# Shaping a nanobody against a YCII-related protein

The target is a YCII-related domain-containing protein from Jiangella asiatica, possibly a single domain of it. Its site combines a proline-rich loop, the helix that follows, and nearby strands and a second loop, mixing nonpolar side chains with glutamates.

Target sequence: MTQYAVLIYEREAPGGTAPELPPEVIAAHEKLPERIVAAGGREVGGLALEPSSTATSIRGDLVTDGPFIETKEVLAGVFIIEARDLDHAIELARMTPIVDGGVEVRPLLGLDFQGLS

Starting nanobody (VHH): EVQLVESGGGLVQAGDSLRLSCTASGRLRSGYQMAWFRQAPGKEREFVSVIRTLRGTTDYADSVRGRFSISADSAKNTVYLQMNSLKPEDTAVYYCAVLNYFSGYIYTGEEYFPHWGQGTQVTVSS

Here is the predicted structure of the unmutated complex.
Amino acid sequence: MTQYAVLIYEREAPGGTAPELPPEVIAAHEKLPERIVAAGGREVGGLALEPSSTATSIRGDLVTDGPFIETKEVLAGVFIIEARDLDHAIELARMTPIVDGGVEVRPLLGLDFQGLS
Amino acid sequence: EVQLVESGGGLVQAGDSLRLSCTASGRLRSGYQMAWFRQAPGKEREFVSVIRTLRGTTDYADSVRGRFSISADSAKNTVYLQMNSLKPEDTAVYYCAVLNYFSGYIYTGEEYFPHWGQGTQVTVSS
Repeated sequence: MTQYAVLIYEREAPGGTAPELPPEVIAAHEKLPERIVAAGGREVGGLALEPSSTATSIRGDLVTDGPFIETKEVLAGVFIIEARDLDHAIELARMTPIVDGGVEVRPLLGLDFQGLS
Repeated sequence: EVQLVESGGGLVQAGDSLRLSCTASGRLRSGYQMAWFRQAPGKEREFVSVIRTLRGTTDYADSVRGRFSISADSAKNTVYLQMNSLKPEDTAVYYCAVLNYFSGYIYTGEEYFPHWGQGTQVTVSS
């Protein structure tokens, strides 16, 4: 079993704010860890981000409001899965409920959280 | 398998205060949303208040804004509803509900909350 990051990219509401998602999408997100286990994987953990309107970008001495890369779909969060291989990780990642956007799967180089368990 | 237990309901007089508690057991993600809904006899269940615990973002139904206050004690997985200046029309069964999901959006519709308590009765006599 190896670890993969699943990066969630979604189109935001106007002004770079969180979109209102349908109730069935919300329910699917809450059930996603169980579905991953049923498919032979495991969710290790995750990070959810506030909308891009809250972002601050720093480039050298320049500090600006907004995300570092301005895109149609913005990074909304990351979750970490354990899977047998990349093909399995892609299978698990395809379960991610997405309304308008997608996911990027990338093998983890390492995981180190100081003071976290 | 999140389970919720409400407490603090009772019979009070108009103008009194009352504090409801909702304690969640089971696995909760940080930043979950916990809401209070209420159902008066013969009426549909309606939204009262919600808090997203990590940043403490709140919202209130217009009918209770300024009188009710929601707060959280994340160490105890407990959310409180402080109800001040109670009116007879606040009489209802109060339900606690949880959305155990990360979201930047604050949901107020009951259809978004999969986990519910059994409710606690609040009766406000005139």

Every structure and outcome described here comes from computation rather than measurement. Residues are numbered sequentially along each chain, not by an antibody scheme.

At the start, the binder's third complementarity-determining region (CDR3) makes most of the contacts, with Leu99, Tyr101, Tyr107 and Tyr112 gathered around target Ile26. Binder Arg29 in CDR1 forms a salt bridge with target Glu43, while Arg52 and Arg55 in CDR2 pair with target Glu50.

## The helix and the loop before it

P114S, in CDR3, is predicted to stabilize the complex. Proline only grazes target Glu30, whereas serine can donate a hydrogen bond to it, and does. Binder His115 gives up its contacts with Glu30, but Tyr101 gains a hydrogen bond to target His29 and Tyr112 settles against target Pro22. This becomes the working design.

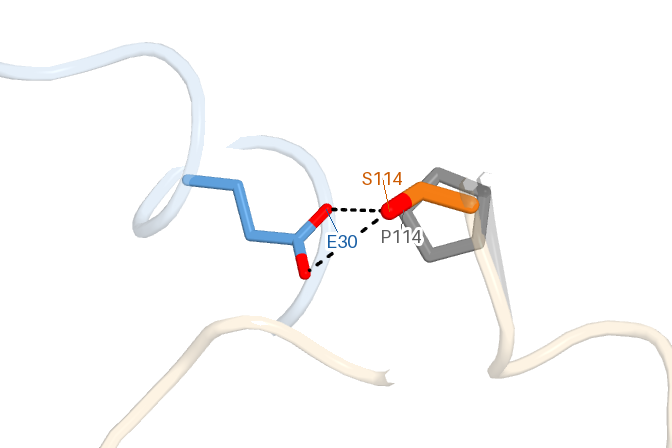
P114S beside target Glu30, with the old side chain in gray, the new one in orange and the target in blue. Each close-up shows one of several predicted models, with close polar atoms joined by dashes; some don't hold up in repeat predictions, and the text doesn't count them.

With Y107H, predicted binding is weaker. Binder Tyr107 lies against target Glu20 and Ile26 and hydrogen-bonds to the backbone of Leu21. The shorter histidine just brushes Ile26, and binder Tyr112 loses its own bond to Leu21, suggesting that the two tyrosines support each other.

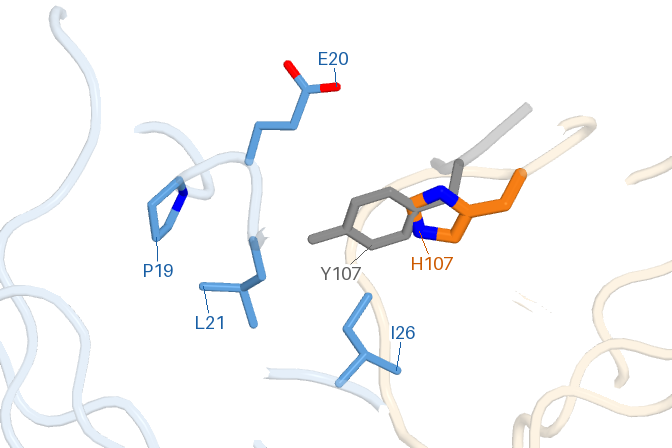
Y107H with target Pro19, Glu20, Leu21 and Ile26.

R55G+Y107F+S114P comes out behind in the prediction. Glycine removes a salt bridge to target Glu50. Phenylalanine still meets target Ile26 but has no hydroxyl for the Leu21 backbone, and proline hands the bond with target Glu30 back to binder His115. Any of these could contribute.

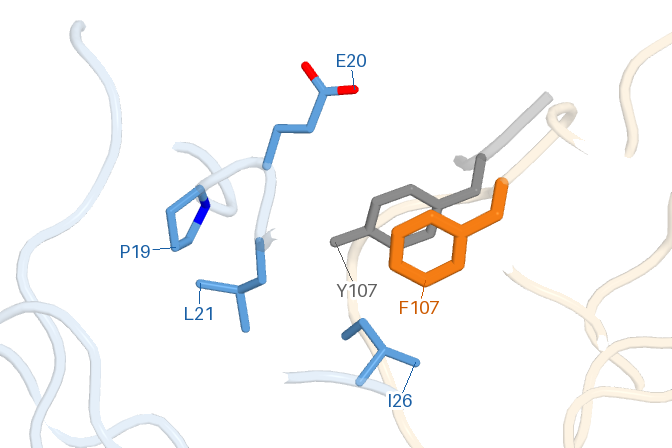
Y107F with target Pro19, Glu20, Leu21 and Ile26.

Y105R leaves predicted affinity about the same. Arginine stays against target Glu20 but lacks tyrosine's hydrogen bond to it and its contact with Pro19. A positive charge near the glutamate may offset those losses. The working design keeps Tyr105.

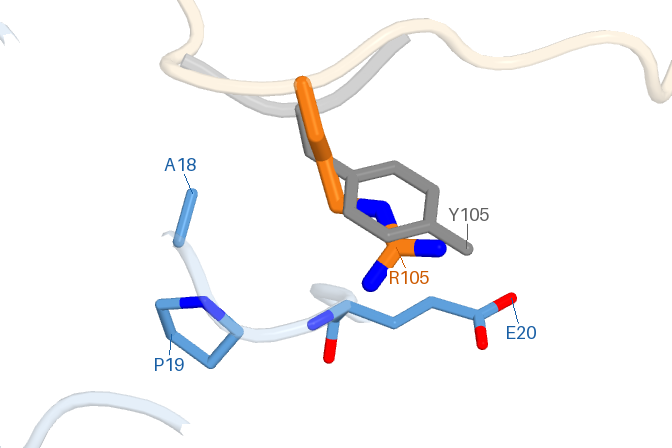
Y105R beside target Ala18, Pro19 and Glu20.

L99R is expected to reduce affinity. Both side chains rest on target Ile26, so the contacts alone do not explain the result. One possibility is the cost of drawing a charged group out of water toward a nonpolar patch.

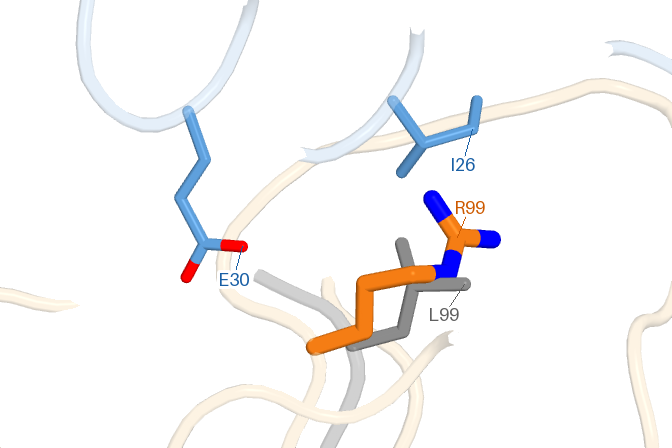
L99R with target Ile26 and Glu30.

For Y105N+Y107M, predicted affinity is lower. Asparagine trades tyrosine's contacts for hydrogen bonds to the backbone of target Ala18 and Pro19. Methionine hardly reaches target Ile26 and makes no bond to Leu21. The new hydrogen bonds apparently cannot make up for what the two tyrosines supply.

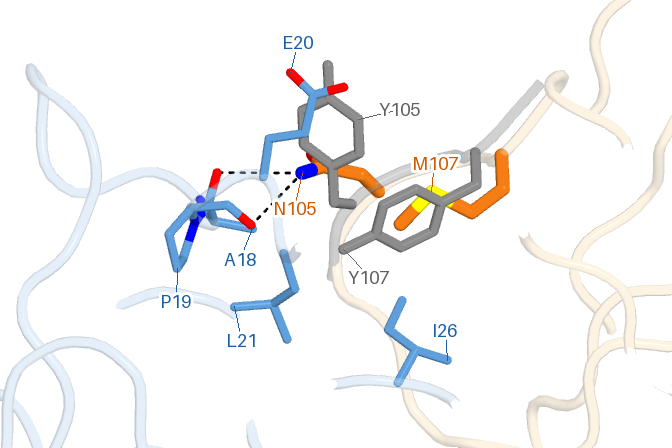
Y105N+Y107M with target Ala18, Pro19, Glu20, Leu21 and Ile26.

## The outlying glutamates and the proline-rich loop

R29N+R55N+Y105I is predicted to destabilize the complex. Isoleucine fits along target Ala18, Pro19 and Glu20, but the neutral asparagines lose the salt bridges to target Glu43 and Glu50. Lost charge pairing is a plausible cause, although this design cannot separate the replacements.

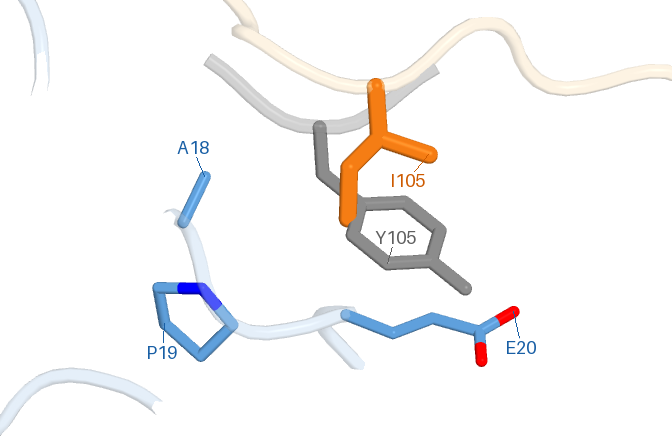
Y105I beside target Ala18, Pro19 and Glu20.

L99H+Y112W comes out far behind in the prediction. Both original residues touch target Ile26, and binder Tyr112 also meets target Leu21, Pro22 and Pro23. The altered binder cannot be placed reliably on the target, so there are no new contacts to interpret.

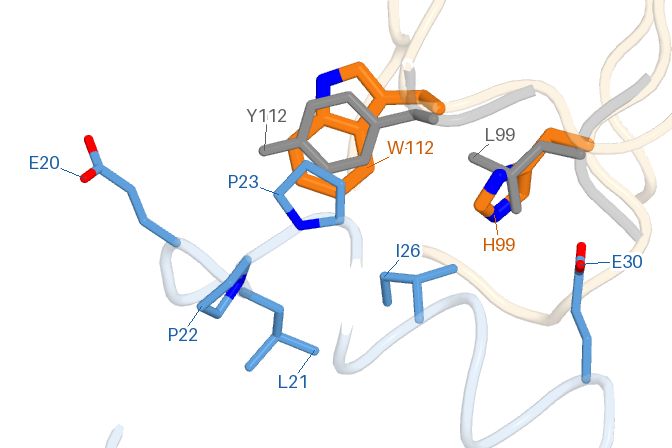
L99H+Y112W with target Glu20, Leu21, Pro22, Pro23, Ile26 and Glu30.

With G104D+Y112F, predicted binding is much weaker. Aspartate reaches target Pro51 but, unlike glycine, brings a negative charge close to Glu50. Phenylalanine keeps contact with target Pro23 and Ile26 while losing Pro22 and the bond to the Leu21 backbone. Repulsion, the missing hydroxyl or both may be responsible.

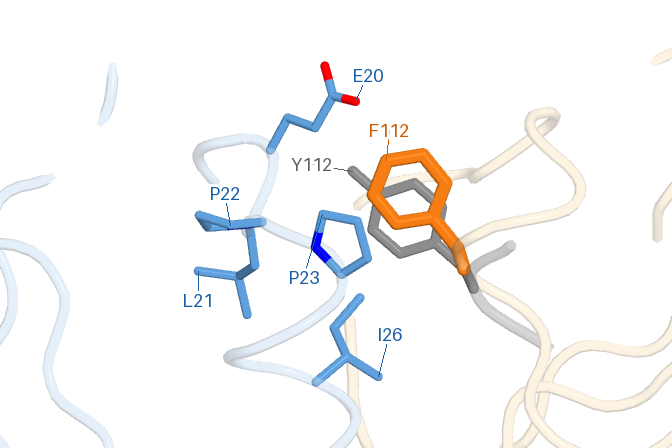
Y112F with target Glu20, Leu21, Pro22, Pro23 and Ile26.

R52I+Y107F is expected to reduce affinity sharply. Isoleucine gives up a salt bridge to target Glu50, and phenylalanine again lacks the bond to target Leu21. Binder Tyr105 also lets go of target Glu20, and Tyr101 loses its bond to target His29. Polar contacts thus disappear across the site, and neither replacement can be blamed alone.

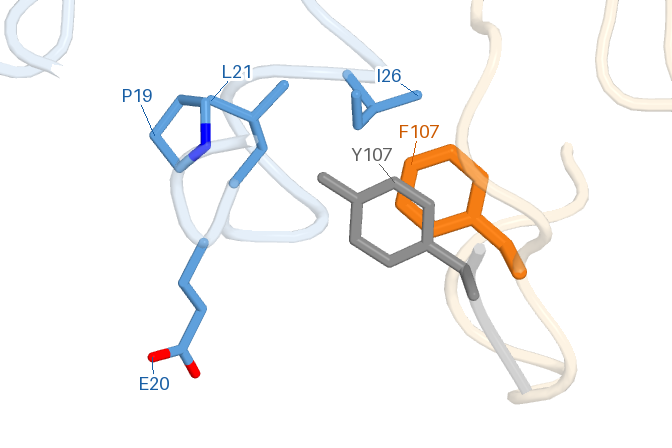
Y107F near target Pro19, Glu20, Leu21 and Ile26.

G104S+Y105R+H115Y comes out ahead in the prediction. Serine rests on target Pro51, as aspartate does, but puts no charge beside Glu50. Arginine lies along target Pro19 and Glu20, exchanging tyrosine's bond to Glu20 for one to the Ala18 backbone. Binder Tyr115 skims target Glu30 and Lys31, where histidine has no lasting contact. Since Y105R alone changes little, the gain probably needs at least one of the other replacements. All three enter the working design.

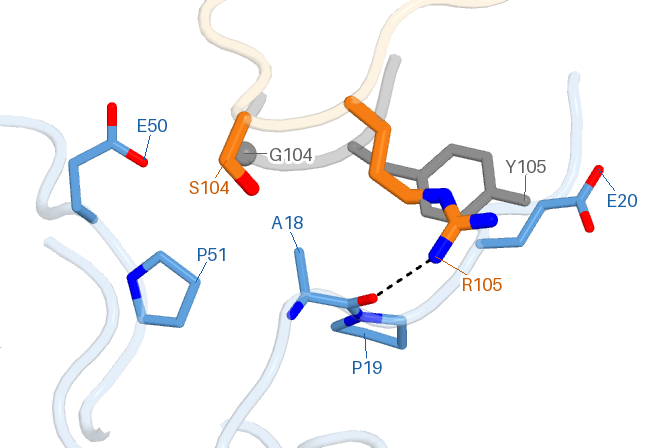
G104S+Y105R with target Ala18, Pro19, Glu20, Glu50 and Pro51.

## The helix face and the strand at Ala48

Y112W, on its own, makes predicted affinity much lower. Tryptophan covers target Leu21, Pro22, Pro23 and Ile26, yet makes neither of tyrosine's hydrogen bonds, to Glu20 and the Leu21 backbone. Binder Tyr107 loses its bond to Leu21 too. Broader packing seems a poor substitute for well-placed hydroxyls here.

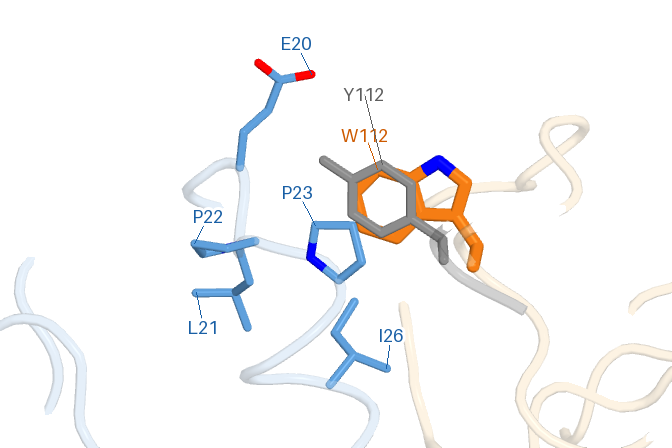
Y112W with target Glu20, Leu21, Pro22, Pro23 and Ile26.

N100S+S114K is predicted to destabilize the complex greatly. Binder Ser100 keeps the backbone hydrogen bond with target Glu30 and adds another bond, while Lys114 merely leans on that glutamate, losing serine's bond and forming no salt bridge. Elsewhere, binder Arg29 parts from target Glu43 and binder Leu99 from target Ile26, which suggests a wider shift in fit.

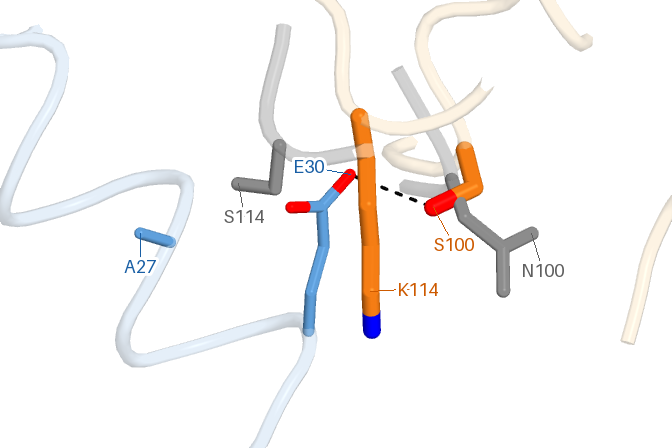
N100S+S114K beside target Ala27 and Glu30.

After L99Y, predicted binding is far weaker. Tyrosine retains leucine's contact with target Ile26 and extends to Glu30, but binder Tyr107 and Tyr112 both lose their bonds to the target's Leu21 backbone. The larger ring may push this cluster out of position.

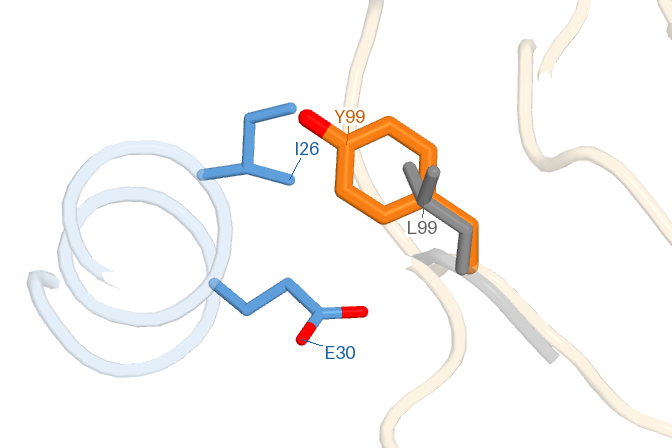
L99Y with target Ile26 and Glu30.

G31N+F102Q is expected to enhance affinity. Binder position 31, in CDR1, has no persistent target contact before or after, and glutamine sits on target Ala48 as phenylalanine does. Binder Tyr101 gains contact with target Leu21 but loses its bond to His29, and binder Arg105 leaves target Pro19. These shifts do not clearly explain the gain. Both replacements are kept.

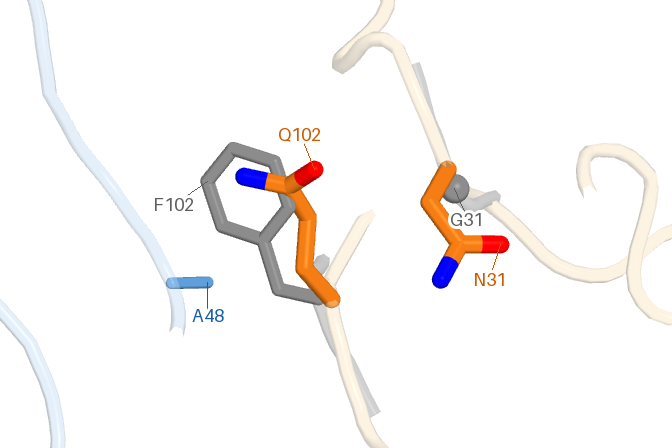
G31N+F102Q, shown with target Ala48.

## What the target asks of a binder

The best design overall is G31N+F102Q+G104S+Y105R+P114S+H115Y, whose predicted binding is much stronger than that of the starting nanobody.

Final sequence: EVQLVESGGGLVQAGDSLRLSCTASGRLRSNYQMAWFRQAPGKEREFVSVIRTLRGTTDYADSVRGRFSISADSAKNTVYLQMNSLKPEDTAVYYCAVLNYQSSRIYTGEEYFSYWGQGTQVTVSS

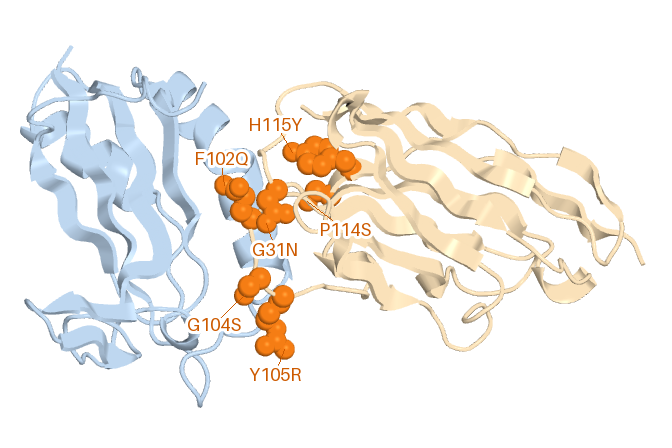
The whole final complex, with the target in pale blue, the binder in pale orange and side chains that differ from the start as orange spheres.

The predictions favor a nonpolar cluster of binder Leu99, Tyr101, Tyr107 and Tyr112 around target Ile26. Leucine is preferred to arginine or tyrosine at 99. Tyrosine appears to suit 107 and 112 because it combines a ring with a hydroxyl: in the final model, these residues bond to the target's Leu21 backbone and Glu20, respectively.

Around this core, the favored designs carry small, neutral serines at 104, against target Pro51, and at 114, bonded to target Glu30. Position 105 accepts tyrosine or arginine along the proline-rich loop. Binder Gln102 on target Ala48 and Tyr115 on target Glu30 are supported only as parts of combinations. The predictions also lean toward keeping binder Arg29, Arg52 and Arg55, although none is replaced alone and only Arg29 retains a salt bridge in the final model.

The predictions argue against charge or bulk at binder position 99, against giving up either tyrosine at 107 or 112, and, less certainly, against a negative charge beside target Glu50. Above all, they disfavor extra packing gained at the cost of the hydrogen bonds to the target's Leu21 backbone.